Designing a Minibinder for a GGDEF Domain-Containing Protein

The target was a GGDEF domain-containing protein from Ilumatobacter.

Target sequence: MAISFRRTKKSDENSMVDRVTGAFNRRQLDIDLAAGVDSSGLPTATLQIEIDGFHRFGKRRDEVSADEVLERVAWVVMATVRTTDVVYRHWHSSFCVLLPATTSVDAKAVAERIRSNIESTPLLAGTNVTVSVGVAVGGDSEPVRETAHRAGAALASVPGSGGNIVVHD

Starting binder: MSKEEERKELRELLKELFEEIAEGDGDQFIELMLLAKKFVNAGISEDETKELFSEVFEEVNPKNKEEILKEFLKYMEEEKKLQ

The predicted pose of the binder on its target:
């Protein structure tokens, strides 16, 4: 009847990290959204990033796999943000970024820098990847999970026929 | 990519999402919105969506499946208005 303690996996060194991209994984994102981020009384911003047209990679030309696209996008994002910023693979073709102590102006600038750096970083000759980014900045006493939700809603407002754009809440 | 191949990929994404919902761990609001957007962009109709949901449900039985479909169709309609 009583449920015994669930066995903790002892050797799972990658329990926090997505194996494909090296970004933090979805489990770690959920933990951090629930716990909140210490920004020393300053706003926390959240970016939701979606790779435009991701379904097209790895299927038609055999030059670049879907995993290679994910790895490269994640690398550009991680190289663009500060060491205090945290990058997660959220789901399939999307990433989430938590930006502690980041104002609206700075969050918009970081989002545009991510979009621009990815656009200008080719994966293969003649082909570029682009992303779309939803931006939200935390309000007073707002849980970071709600800020992340607003960034996702901003991203969802981008028409499916569009892309390569930053959208603010 | 052919429309048939894109449907197969979207079906697998739907299955993965249902598996996440069935585990009961979190909030899949953003994932539902993003997937609904992909369905609209792929030209998948409301009727085709209901068929795909029915097929995947036989493999994965998430809680509140009827509410999930209703919300998904709502997001699809919202995306169509943006286009």
């Amino acid at each position: 009847m009583a449920i015994s303690f669930r066995r903790t996996k002892k050797s799972d060194e990658n329990s926090m990290v997505d194996r494909v991209t090296g970004a933090f994984n979805r489990r770690q994102l959920d933990i951090d959204l629930a716990a909140g981020v210490d920004s020393s009384g300053l706003p926390t911003a959240t970016l939701q990033i979606e790779i435009d047209g991701f379904h097209r990679f790895g299927k038609r030309r055999d030059e670049v796999s879907a995993d290679e696209v994910l790895e490269r996008v994640a690398w550009v994002v991680m190289a663009t943000v500060r060491t205090t910023d945290v990058v997660y693979r959220h789901w399939h073709s999307s990433f989430c970024v938590l930006l502690p102590a980041t104002t609206s102006v700075d969050a918009k600038a970081v989002a545009e820098r991510i979009r621009s750096n990815i656009e200008s970083t080719p994966l293969l000759a003649g082909t570029n990847v682009t992303v779309s980014v939803g931006v939200a900045v935390g309000g007073d006493s707002e849980p970071v999970r709600e800020t992340a939700h607003r960034a996702g809603a901003a991203l969802a407002s981008v028409p499916g026929s569009g892309g390569n754009i930053v959208v603010h809440d | 990519m052919s429309k048939e191949e894109e449907r197969k990929e979207l079906r697998e994404l739907l299955k993965e999402l249902f598996e996440e919902i069935a585990e009961g761990d979190g909030d899949q609001f953003i994932e539902l919105m993003l997937l609904a957007k992909k369905f609209v962009n792929a030209g998948i109709s409301e009727d085709e969506t209901k068929e795909l949901f029915s097929e995947v449900f036989e493999e994965v039985n998430p809680k509140n499946k009827e509410e999930i479909l209703k919300e998904f169709l709502k997001y699809m309609e919202e995306e169509k208005k943006l286009q």

Every structure and effect on binding described here was computed, not measured in an experiment.

Step 1. E9Y was predicted to outperform the starting binder, which had no reliable placement on the target. In the binder's first helix, Tyr9 rested against target His55 and hydrogen-bonded to target His92. Tyrosine offers both a flat ring and a hydroxyl, a combination that probably suited these histidines. This became the working design.

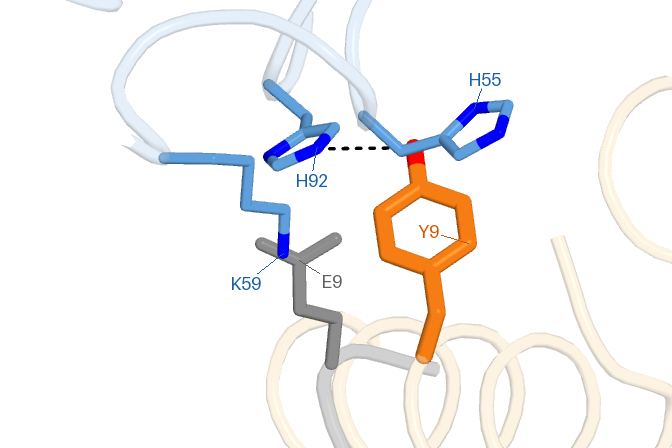
E9Y near target His55, Lys59 and His92, with the old side chain gray, the new one orange and target residues blue. Here and below, any dashes link polar atoms that lie close in one sampled model; the description keeps to bonds found in a majority of the models.

Step 2. With L35P/K38P/E79A, the binder was expected to bind far less avidly, and its position became uncertain. In its second helix, Leu35 had contacted target Trp91 and Lys38 had formed a salt bridge with target Glu50; in the fourth, Glu79 had only grazed target Ala156. Two prolines plausibly disrupted the second helix, though no change was tested alone. The set was dropped.

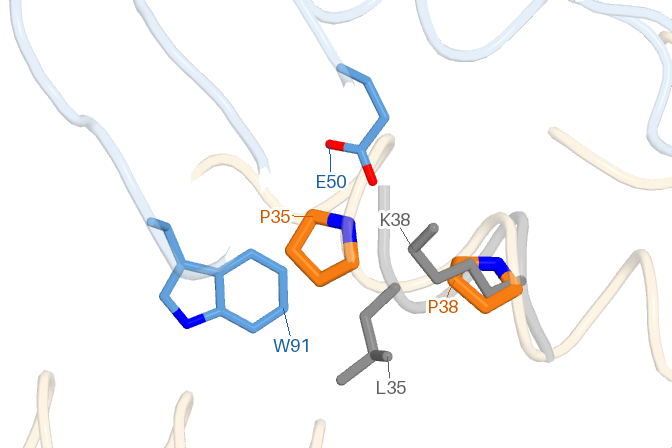
L35P/K38P laid onto the earlier design's pose, with target Glu50 and Trp91.

Step 3. Had M33R/L35Y/N41H been adopted, the predicted hold on the target would have been far weaker. No dependable binding arrangement emerged. Along the binder's second helix, Met33 had lain against target Gly152 and Ala153, Leu35 against Trp91, and Asn41 against Gly160. Bulkier or charged replacements may have fitted these close contacts poorly.

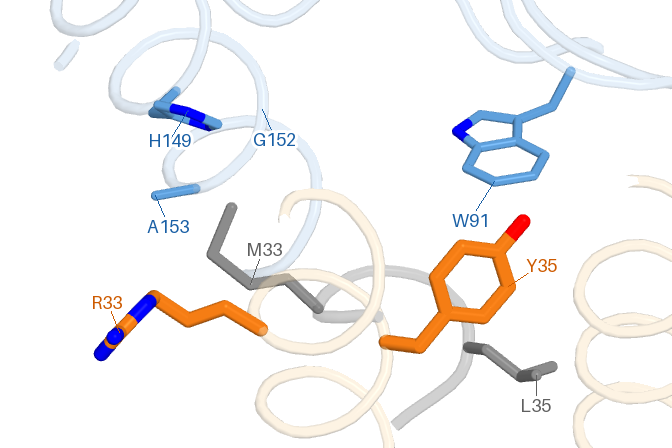
M33R/L35Y with target Trp91, His149, Gly152 and Ala153.

Step 4. K38H/N41D made the binder a better one in the prediction, and both changes were kept. His38 replaced the lysine's salt bridge to target Glu50 with a hydrogen bond, while Asp41 touched target Gly160 as asparagine had. A compact polar partner may have suited Glu50, but the contacts did not show which change helped.

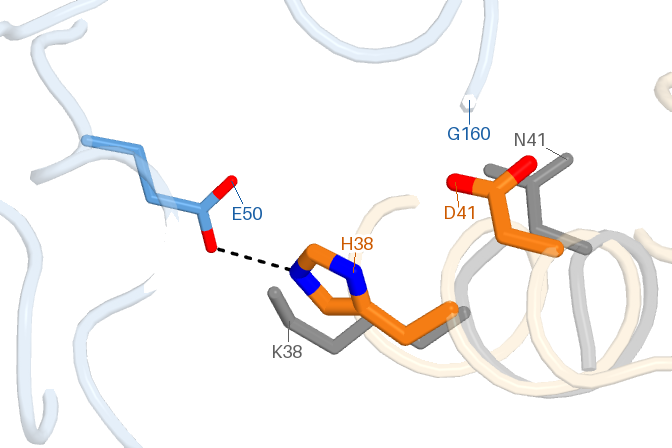
K38H/N41D with target Glu50 and Gly160.

Step 5. Y9D/E20I fell far below the working design in predicted binding and was discarded. Asp9 formed a salt bridge with target Lys59 but gave up the tyrosine's contacts with His55 and His92. Further along the first helix, Ile20 traded a hydrogen bond to target Trp91 for packing against Arg26. Binder Met1 also left target His55, and binder Asp27 lost its bonds to Arg26 and Arg145. New contacts from binder Met33 and Glu79 apparently could not compensate.

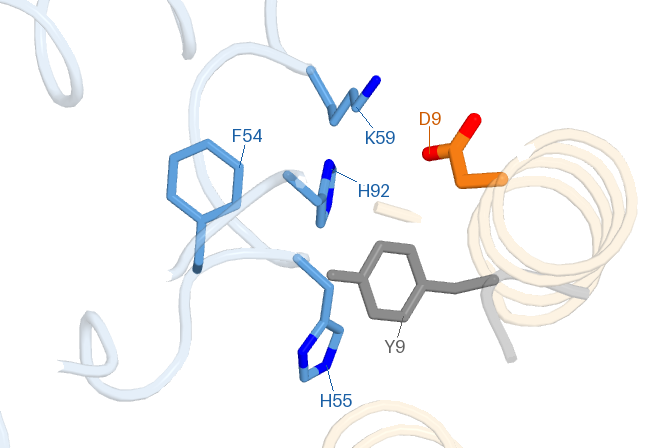
Y9D with target Phe54, His55, Lys59 and His92.

Step 6. With G24E/Q28Y/I30V, the binder was expected to bind more avidly, and all three changes were carried forward. In the loop before the second helix, Glu24 now brushed target Arg27, and Tyr28 lay against target Arg26, which glutamine had scarcely reached. Val30 kept the isoleucine's contacts with target Gln48, His90, His149 and Gly152, losing Ala148. Binder Asp27 gained packing against Arg145, while Tyr9 and Met33 lost some against His92 and Gly152, respectively. Aromatic rings pair well with arginine, so Tyr28 was a plausible contributor.

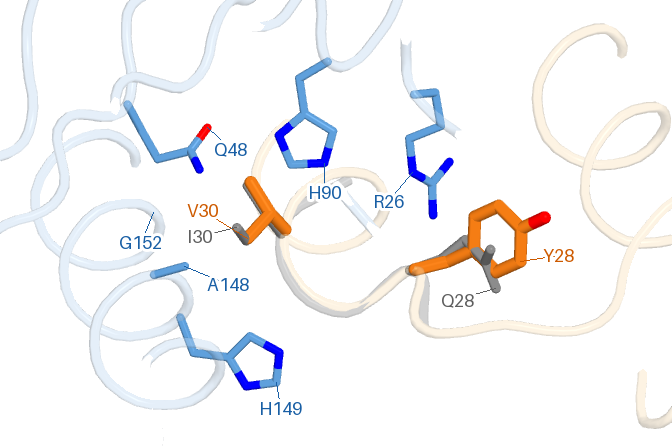
Q28Y/I30V with target Arg26, Gln48, His90, Ala148, His149 and Gly152.

Step 7. Once K8E/D25P was adopted, the target was predicted to be held more tightly, and this became the working design. Neither position, in the first helix and the following loop, contacted the target consistently before or after. However, binder Glu24 gained a salt bridge with target Arg27, while Val30 slipped away from target His90. Proline may have stiffened the loop in a useful shape, although any such effect was indirect and not isolated.

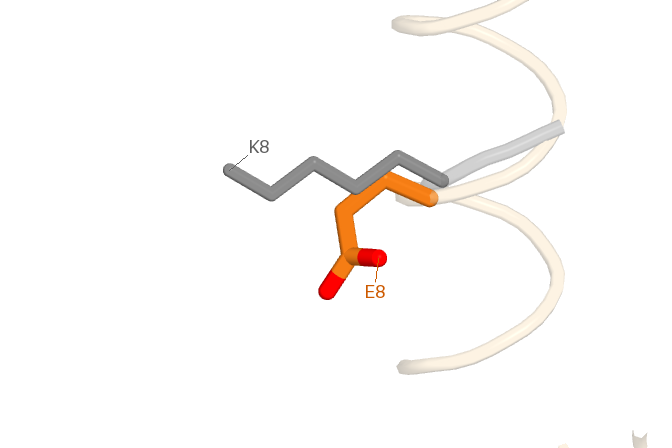
K8E, with no target residue close enough to be drawn.

Step 8. E31V made predicted binding far worse and was rejected. From the second helix, Glu31 had formed a salt bridge with target Arg26 and a hydrogen bond with His90. Valine preserved the packing against His90 and Trp91 but could make neither bond, and binder Val30 regaining His90 did not offset this. This single change suggested that the position needed polar chemistry as well as shape.

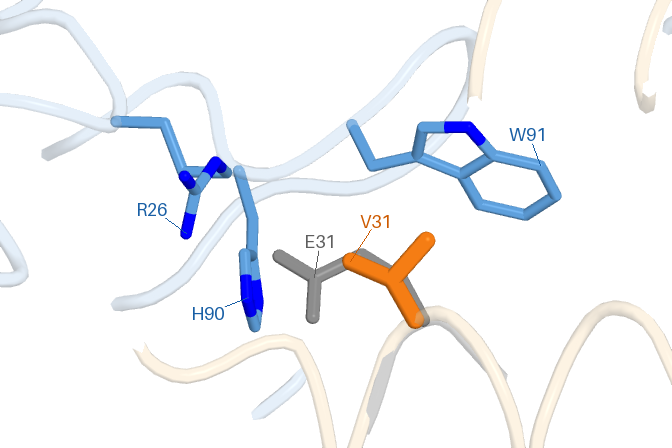
E31V with target Arg26, His90 and Trp91.

Step 9. A22V/Y75L/E78K roughly matched the working design in predicted binding and was not kept. Position 22 in the first helix and positions 75 and 78 in the fourth made no lasting target contact with either set of side chains, which probably explained their tolerance. Binder Met33 lost contact with target Ala156 at little apparent cost.

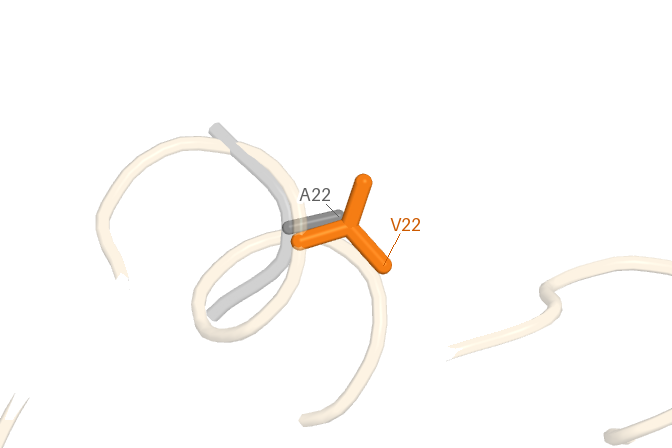
A22V, with no target residue close enough to be drawn.

Step 10. With E79I, the binder was expected to bind about as before, so Glu79 stayed. Isoleucine settled against target Ala156, which glutamate had only skimmed. Binder Asp41 gained a hydrogen bond to the backbone of target Gly160 and binder Gln83 reached Pro159, while Met33 lost Ala153. Extra contacts at this edge brought no clear benefit.

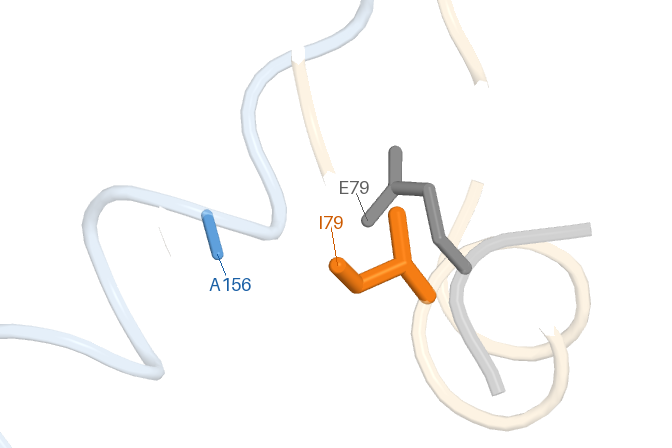
E79I with target Ala156.

Step 11. Had Y28D/L34Y been adopted, the modelled hold would have been far weaker. The binder no longer had a trustworthy placement. Tyr28 had covered target Arg26, and Leu34, in the second helix, had nestled against target Leu155 and Ala156. Losing the loop's ring, crowding that nonpolar patch, or both could have been responsible.

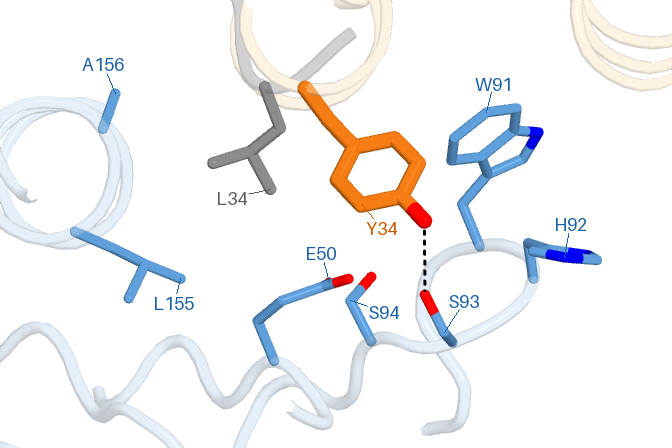
L34Y with target Glu50, Trp91, His92, Leu155 and Ala156.

Step 12. L13Y/L17F made the binder worse in the prediction and was set aside. In the first helix, Tyr13 kept the leucine's contact with target His92 and added packing and a hydrogen bond to Trp91. Phe17 touched Trp91 as leucine had, but binder Leu35 lost that contact. The larger rings may have crowded the tryptophan.

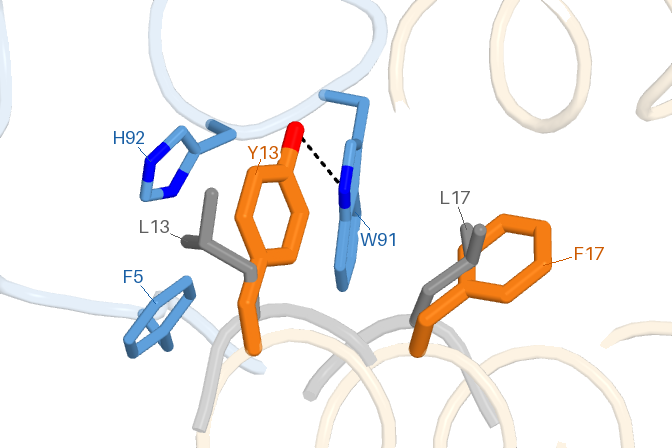
L13Y/L17F with target Phe5, Trp91 and His92.

Step 13. Y28I/F29M underperformed the working design in predicted binding and was dropped. Ile28 hardly reached target Arg26, while Met29, early in the second helix, retained the phenylalanine's contact with target His149. Binder Asp27 and Val30 gained packing against His149 and His90, respectively, and Met33 lost Ala156. The result again fitted a preference for a ring at position 28, though Met29 may have shared the blame.

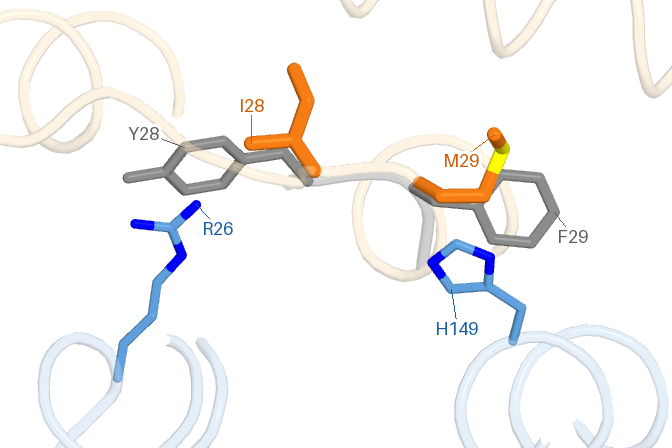
Y28I/F29M with target Arg26 and His149.

Step 14. With D27Y, the binder was expected to bind far less avidly, and the change was rejected. In the loop, Tyr27 preserved the backbone hydrogen bond to target Arg26 and the packing against Arg145, but lost the aspartate's salt bridge to Arg145 and hydrogen bond to His149. Binder Val30 also left His149, although Met33 reached it and Glu24 gained packing against Arg27. Beside Arg145, negative charge appeared to matter more than a ring.

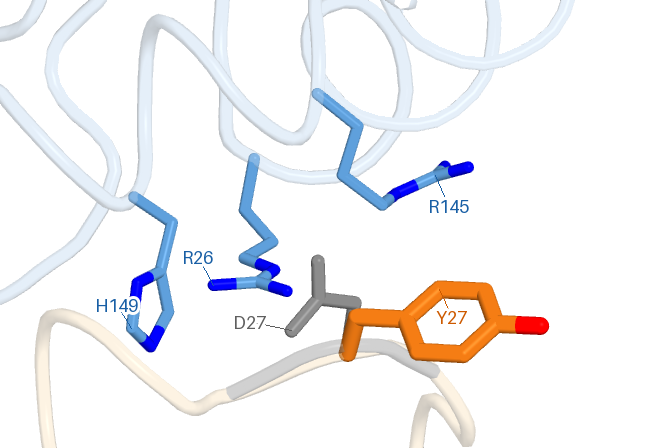
D27Y with target Arg26, Arg145 and His149.

Step 15. Had Y9N/L17M been adopted, the target would have been held far more weakly, according to the prediction. Asn9 only grazed target His55 and lost His92, whereas Met17 maintained contact with target Trp91. Together with steps 1 and 5, this pointed to the missing tyrosine as the likelier cause.

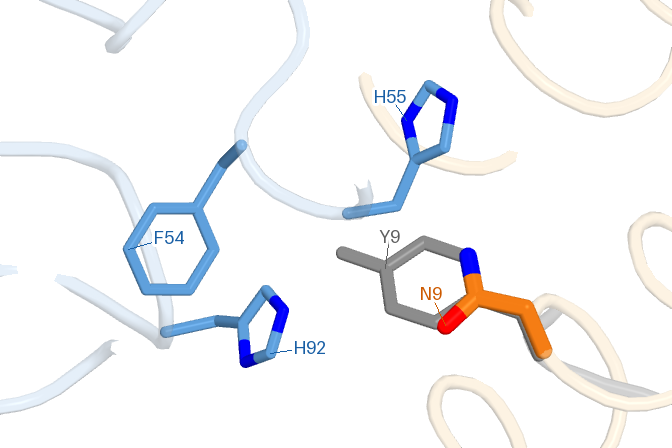
Y9N with target Phe54, His55 and His92.

Step 16. F29Y/E31S/M33A made predicted binding worse and was not kept. Tyr29 stayed against target His149. Ser31 hydrogen-bonded to target Arg26 and His90 and touched Trp91, but lacked the salt bridge and the packing against His90. Ala33 lost target Gly152 and Ala153 and scarcely met Ala156. Binder Asp27 and Val30 gained packing against His149 and His90. Serine's hydrogen bonds may explain why the decline was milder than with Val31, though the accompanying changes blurred that comparison.

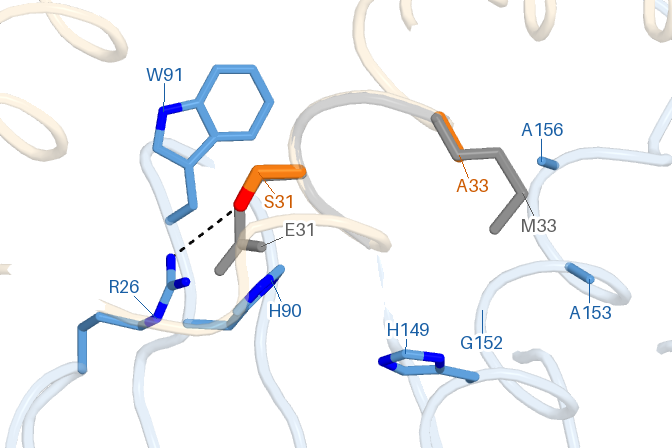
E31S/M33A with target Arg26, His90, Trp91, His149, Gly152, Ala153 and Ala156.

The best design overall was the one from step 7, carrying K8E/E9Y/G24E/D25P/Q28Y/I30V/K38H/N41D. It was predicted to bind far better than the starting binder, with a confidently modelled interface.

Final binder: MSKEEEREYLRELLKELFEEIAEEPGDYFVELMLLAKHFVDAGISEDETKELFSEVFEEVNPKNKEEILKEFLKYMEEEKKLQ

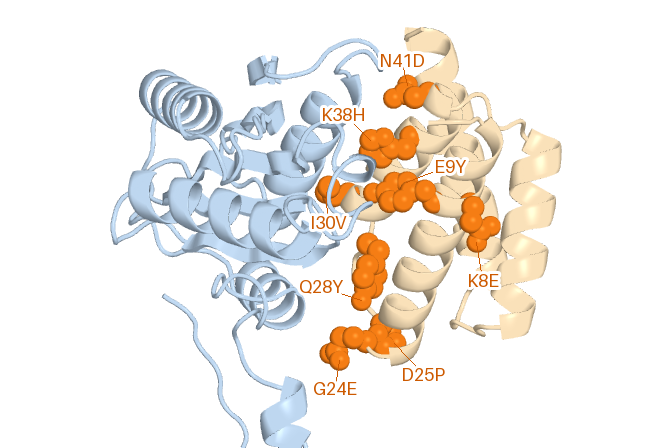
The whole final complex, with the target pale blue, the binder pale orange and side chains that differ from the start as orange spheres.

For this target, the predictions favored three features most clearly, each supported by a single change: binder Tyr9 against target His55 and His92, Asp27 pairing with Arg145 and His149, and Glu31 pairing with Arg26 and His90. Evidence from combined changes also favored a ring at binder position 28 over target Arg26, Glu24 near Arg27, and His38 beside Glu50.

Around these, the favored design used nonpolar side chains of moderate size: binder Leu13 against target His92, Leu17 and Leu35 against Trp91, and Val30, Met33 and Leu34 along the target helix from His149 to Ala156, with Phe29 also on His149. The predictions argued against short polar residues at position 9 and loss of the acids at 27 or 31. Less directly, they discouraged prolines within the second helix and extra bulk against Trp91 or the Gly152 to Ala156 surface.